Mutating a nanobody against a Heliorestis rhodanese-like protein

The target is a rhodanese-like domain-containing protein from Heliorestis.

Target sequence: MDLQFFMTVSGTLVIVYIALRYYMGWDLPTITNEQASPLLKGKGSAIILDIRSKEEYKAQRAKNAINIPVKELPQRIEELRKYEDKLIIVMDQKGLGSKKVVRTLIKKDFPYVASFHHGFYA

Starting nanobody, numbered sequentially rather than by an antibody scheme: QVQLVESGGGLVQPGGRLRLSCAASGFIFQLYSMQWYRQSPGTERELVAAINPYGNRTDYGDSVKGRFTISRDNAKTTVYLEMNSLKPEDTATYYCSAKSPGREYWGRGTQVTVSS

Structure prediction before any mutation:
Amino acid sequence: MDLQFFMTVSGTLVIVYIALRYYMGWDLPTITNEQASPLLKGKGSAIILDIRSKEEYKAQRAKNAINIPVKELPQRIEELRKYEDKLIIVMDQKGLGSKKVVRTLIKKDFPYVASFHHGFYA
Amino acid sequence: QVQLVESGGGLVQPGGRLRLSCAASGFIFQLYSMQWYRQSPGTERELVAAINPYGNRTDYGDSVKGRFTISRDNAKTTVYLEMNSLKPEDTATYYCSAKSPGREYWGRGTQVTVSS
Repeated sequence: MDLQFFMTVSGTLVIVYIALRYYMGWDLPTITNEQASPLLKGKGSAIILDIRSKEEYKAQRAKNAINIPVKELPQRIEELRKYEDKLIIVMDQKGLGSKKVVRTLIKKDFPYVASFHHGFYA
Repeated sequence: QVQLVESGGGLVQPGGRLRLSCAASGFIFQLYSMQWYRQSPGTERELVAAINPYGNRTDYGDSVKGRFTISRDNAKTTVYLEMNSLKPEDTATYYCSAKSPGREYWGRGTQVTVSS
């Protein structure tokens, strides 16, 4: 034993937990369909950013959603500046990639960004 | 439902300090910028301090810059106003507000009185 062993294992678990929490985006805001619905109506206080492929977007999409596939986003992020006064809700098929995009938008000083709590089509 | 509840006001001597708190509930706190406003009788409500949703950008009214500090704790859904070097002209009702696109909420206010 093994104080050294316990301290090493405990420290590793803490590091893994911190990394997992960041990777999974547990610190990032999410919004449900019920919460988003009134913000998308009327004057459009929110927009949906669909980060799926053009093919997925063309085949099925939320009303009035804007499509910027995640692969194109680094070159196209400034197209979103006209919406910086709105809540930008990032959408992916299953919600897995949207967290990374939310974090990117926050780093680029978009003040109001969230992802759907579950993927939009879930 | 939505609540913003201010606390920490009171009577304090000039040069003193107070810490105001505003406990928030009923909305997704991380999606809102938070502000402190104040109003004295016969005057218009004025911005005292503001903080963005992530806590990394702040703004202050000219009369309080260097003396007041706004901060937020997103885990506790609370915004704070640390007030130092208080002056009689800081006497006012202090209001907490939360703002996001299409949504705006206000607290009922807490009284701060700076007097000998």

All structures here are computer models, and every effect on binding is predicted by scoring them, not measured.

Q: In round 1, what does S100T do to a serine in the nanobody's CDR3 loop that only grazes target Y112?

A: Predicted binding is reduced, and the starting design remains the current lead. The mutant cannot be placed reliably on the target, but threonine's extra methyl group may crowd the loop.

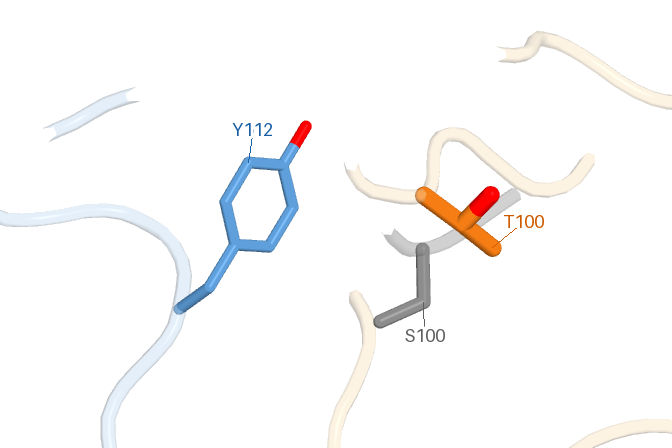
S100T beside target Y112, with the old side chain in gray, the new one in orange and target residues in blue. Dashes in these pictures mark polar contacts in a single prediction; the text counts only contacts that most of the models share.

Q: Round 2 combines S33D, R57P and K99I. Binder S33 (CDR1) and K99 (CDR3) brush target Y112, while R57 (CDR2) forms a salt bridge with target D109. What happens?

A: The design scores far below the lead, with no dependable binding geometry. Proline cannot keep the salt bridge, a plausible cost, though any of the three mutations could contribute.

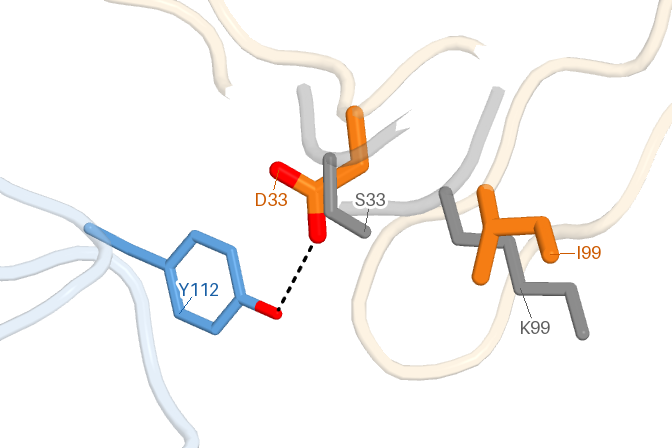
S33D and K99I near target Y112.

Q: How does S100W, replacing the serine at the edge of target Y112, fare in round 3?

A: The modelled interaction gets much weaker. Its geometry is uncertain, but tryptophan is probably too bulky here.

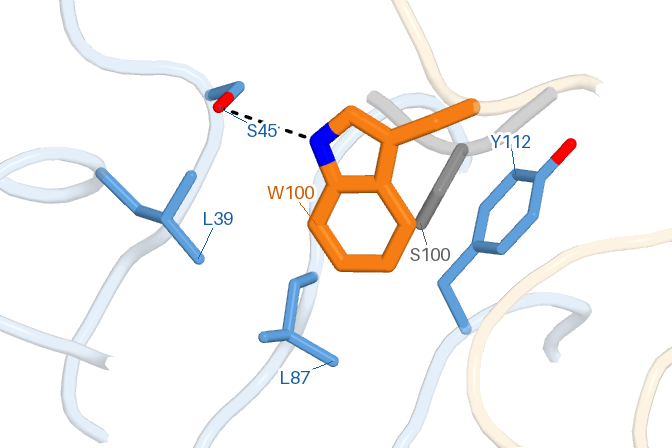
S100W with target L39, S45, L87 and Y112.

Q: Round 4 brings Q30E, L31I and R103Q. In CDR1, Q30 skims target D27, L28 and P29, and L31 rests on that proline. In CDR3, R103 lies against target L39. What changes?

A: Predicted binding is essentially unchanged, and the lead stays. The new isoleucine meets target L87, binder Q103 only grazes target L39, and binder P101 loses target S45. These gains and losses may cancel.

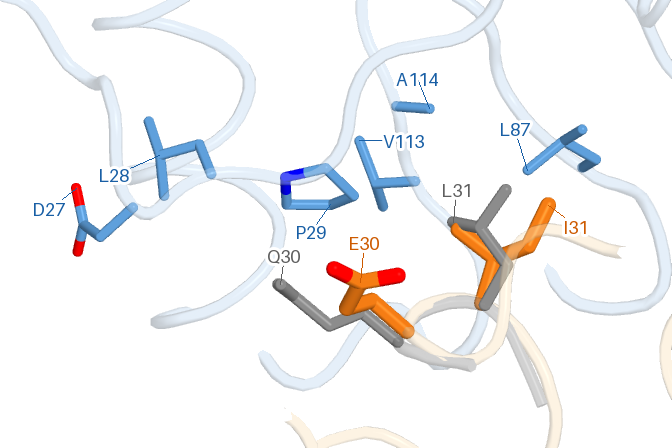
L31I and Q30E with target D27, L28, P29, L87, V113 and A114.

Q: What follows in round 5 when R57G removes the side chain paired with target D109?

A: The mutation is predicted to impair binding, and no clear arrangement emerges. The lost charge pair is a likely cause, although glycine may also loosen CDR2.

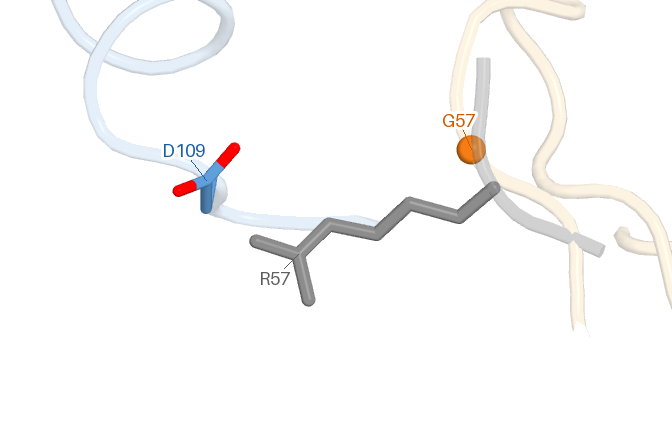
R57G beside target D109.

Q: Round 6 joins Q30A and S100G, at two lightly engaged positions, with P101F. This CDR3 proline sits against target S45, D85, K86 and Y112. How does the trio compare?

A: It scores about level with the lead and is not kept. Binder F101 adds target L39, L87 and a backbone hydrogen bond to S45, but gives up D85. Target P29 switches partners from binder L31 to Y54. The rearrangement seems an even trade.

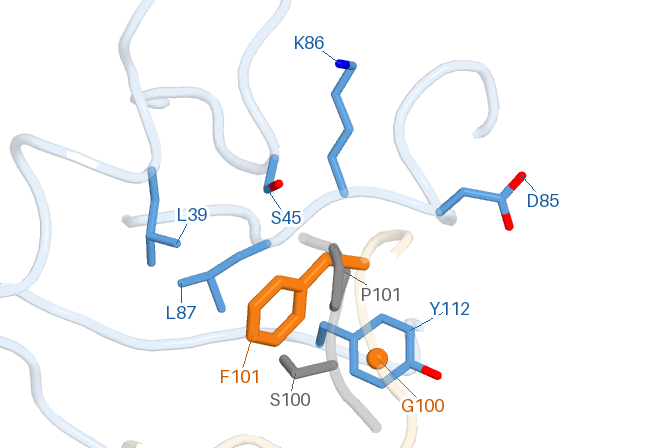
P101F and S100G among target L39, S45, D85, K86, L87 and Y112.

Q: What about P101Y with R103L in round 7, replacing that same proline and the arginine lying against target L39?

A: Predicted binding falls sharply, leaving no trustworthy contacts to inspect. Since phenylalanine was tolerated at 101, the trouble could be tyrosine's hydroxyl, the absence of the neighbouring glycine, or R103L.

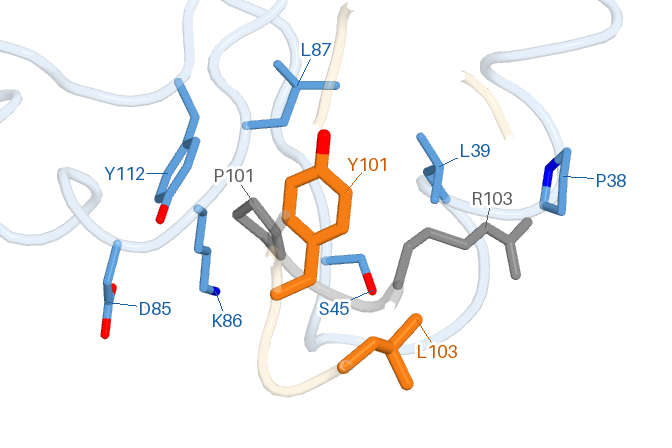
P101Y and R103L with target P38, L39, S45, D85, K86, L87 and Y112.

Q: In round 8, how does S100L do in place of the serine brushing target Y112?

A: It scores below the lead, with its placement unresolved. Threonine, tryptophan and leucine have each lost ground here, suggesting limited room.

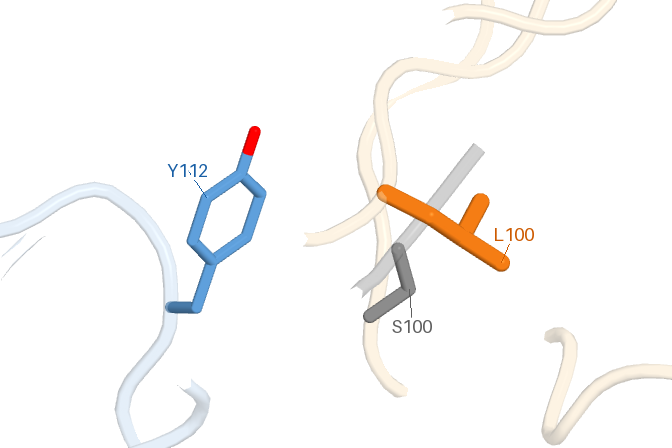
S100L beside target Y112.

Q: Round 9 makes Q30N, shortening the CDR1 side chain that skims target D27, L28 and P29. What is the effect?

A: Predicted binding is improved, and this becomes the current lead. Binder N30 settles against target P29, perhaps because a shorter, less flexible amide fits there more easily.

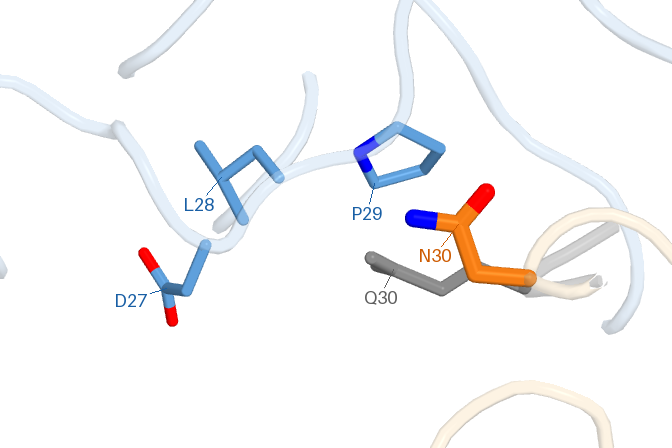
Q30N next to target D27, L28 and P29.

Q: Round 10 pairs Y54N with S100G. In CDR2, Y54 contacts target I106 and P111 and hydrogen bonds to the backbone of P111 and V113; binder S100 grazes target Y112. How does the pair score?

A: Far below the lead, with no reliable model of the complex. S100G was tolerated in round 6, so suspicion falls on losing tyrosine's nonpolar surface, though neither mutation is tested alone.

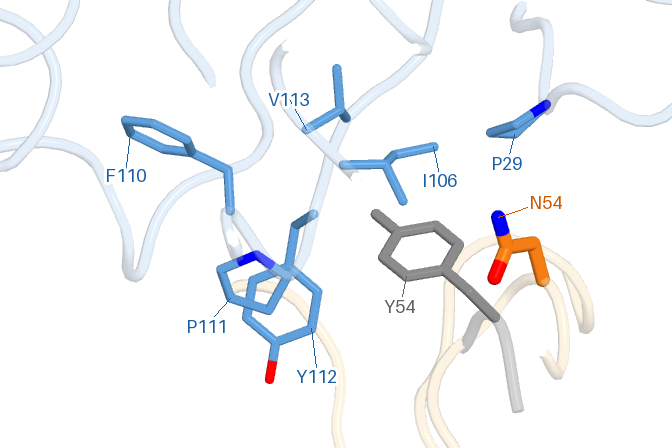
Y54N among target P29, I106, F110, P111, Y112 and V113.

Q: In round 11, N30V replaces the asparagine resting on target P29, and R103I an arginine now just reaching target P38 and L39. What results?

A: The modelled interaction becomes far weaker and its geometry unclear. Both new residues branch close to the backbone and might distort their loops, but their effects cannot be separated.

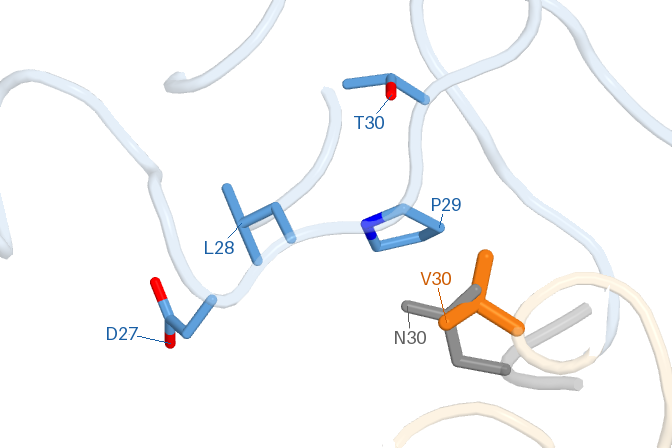
N30V beside target D27, L28, P29 and T30.

Q: Round 12 introduces P53M, N56T and E104R. Binder P53 in CDR2 leans on target Y112, while N56 (CDR2) and E104 (CDR3) have no lasting target contact. Where does this land?

A: It scores above the lead, and all three mutations are carried forward with Q30N. Binder M53 spans target P29 and Y112, T56 brushes target I106, and R104 stays unengaged. Binder Y54 and K99 gain backbone hydrogen bonds with target F110 and Y112 respectively, and P101 reaches target L87, while N30 and L31 let go of target P29. Methionine's long nonpolar chain may help reseat the loops, but credit belongs to the set.

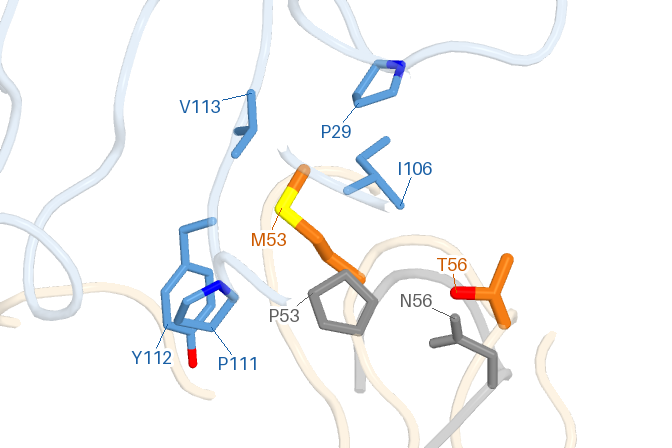
P53M and N56T with target P29, I106, P111, Y112 and V113.

Q: Binder S33 now lies against target Y112 and hydrogen bonds to it. What does S33V do in round 13?

A: It is predicted to impair binding severely. Valine still touches the tyrosine but cannot make that hydrogen bond, and binder Y54 loses its hold on target F110 and P111 while gaining L28. The small hydroxyl side chain probably helps position the interface.

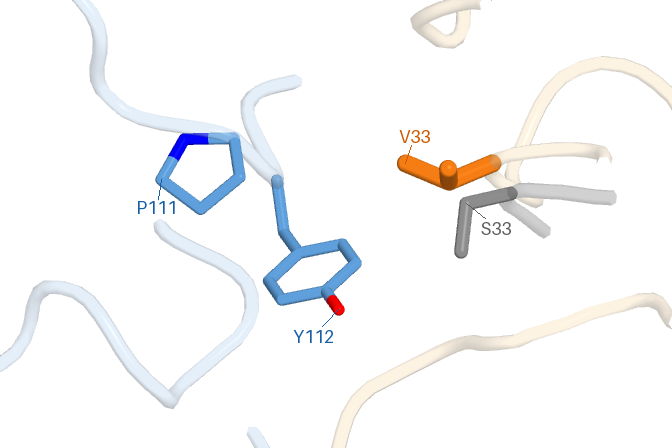
S33V beside target P111 and Y112.

Q: Round 14 combines I28Y and Y54D. Binder I28 in CDR1 rests on target Q35, while Y54 contacts target P29, I106, P111 and V113 and hydrogen bonds to the backbone from F110 to V113. What happens?

A: Predicted binding is greatly reduced, and the nanobody's position is uncertain. Burying aspartate's charge against a nonpolar patch is probably costly, although I28Y may also matter.

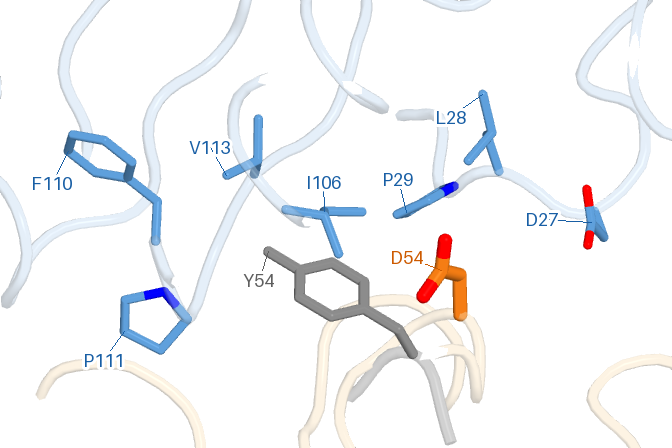
Y54D with target D27, L28, P29, I106, F110, P111 and V113.

Q: In round 15, Y54V replaces that same tyrosine, and R103S shortens the arginine grazing target L39. How do they fare?

A: The modelled interaction gets stronger, and both join the lead. Binder V54 keeps target P29 and I106 without tyrosine's hydrogen bonds, and S103 makes no persistent contact. Set beside the asparagine and aspartate variants, this suggests that nonpolar contact matters most at 54, although R103S could share the credit.

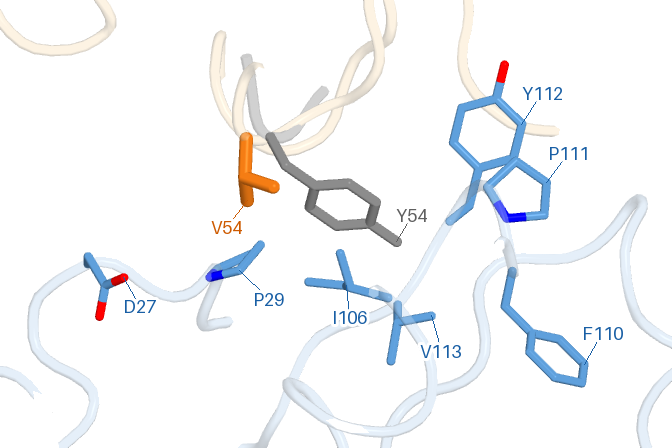
Y54V with target D27, P29, I106, F110, P111, Y112 and V113.

Q: What does N52M do in round 16, at a CDR2 position in faint contact with target I106?

A: It scores below the lead and is dropped. Binder M52 gains contact with target P111, so the contacts alone do not explain the decline.

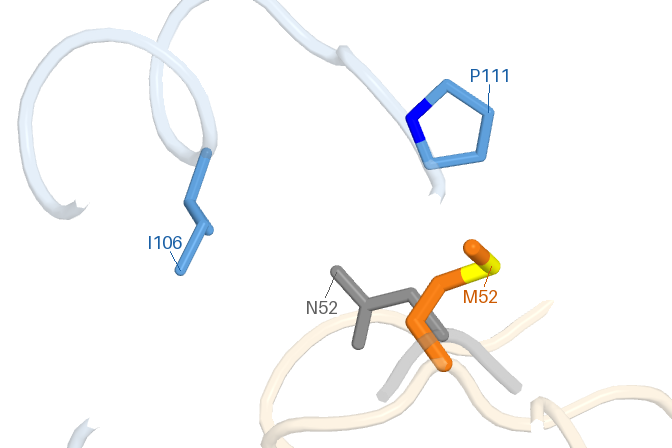
N52M near target I106 and P111.

The best design overall comes from round 15 and carries Q30N, P53M, Y54V, N56T, R103S and E104R. Its predicted binding is far better than the starting design's, with moderate confidence in the modelled interface.

Final sequence: QVQLVESGGGLVQPGGRLRLSCAASGFIFNLYSMQWYRQSPGTERELVAAINMVGTRTDYGDSVKGRFTISRDNAKTTVYLEMNSLKPEDTATYYCSAKSPGSRYWGRGTQVTVSS

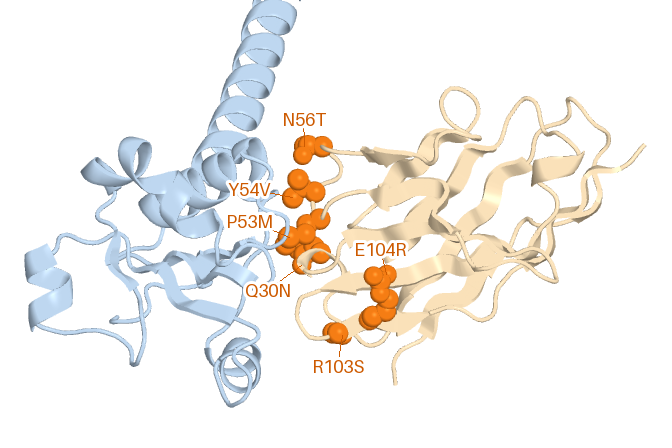
The final complex, with the target in pale blue, the binder in pale orange and side chains that differ from the start as orange spheres.

The predictions favor a binder that surrounds target Y112, with a small hydrogen-bonding serine at 33, methionine at 53, a backbone hydrogen bond from K99, and P101, which also covers target S45 and D85 to L87. They favor nonpolar side chains at binder 53 and 54 over the target's P29 and I106 patch, and arginine at 57 to pair with target D109 and bond to the K107 backbone. Binder I28 and L31 add nonpolar contact with target Q35 and I31 respectively.

They argue against enlarging binder S100, replacing S33 with valine, removing R57 or putting methionine at 52. Less certainly, since the evidence comes from combined mutations, they also disfavor small polar or acidic residues at 54 and branched nonpolar ones at 103.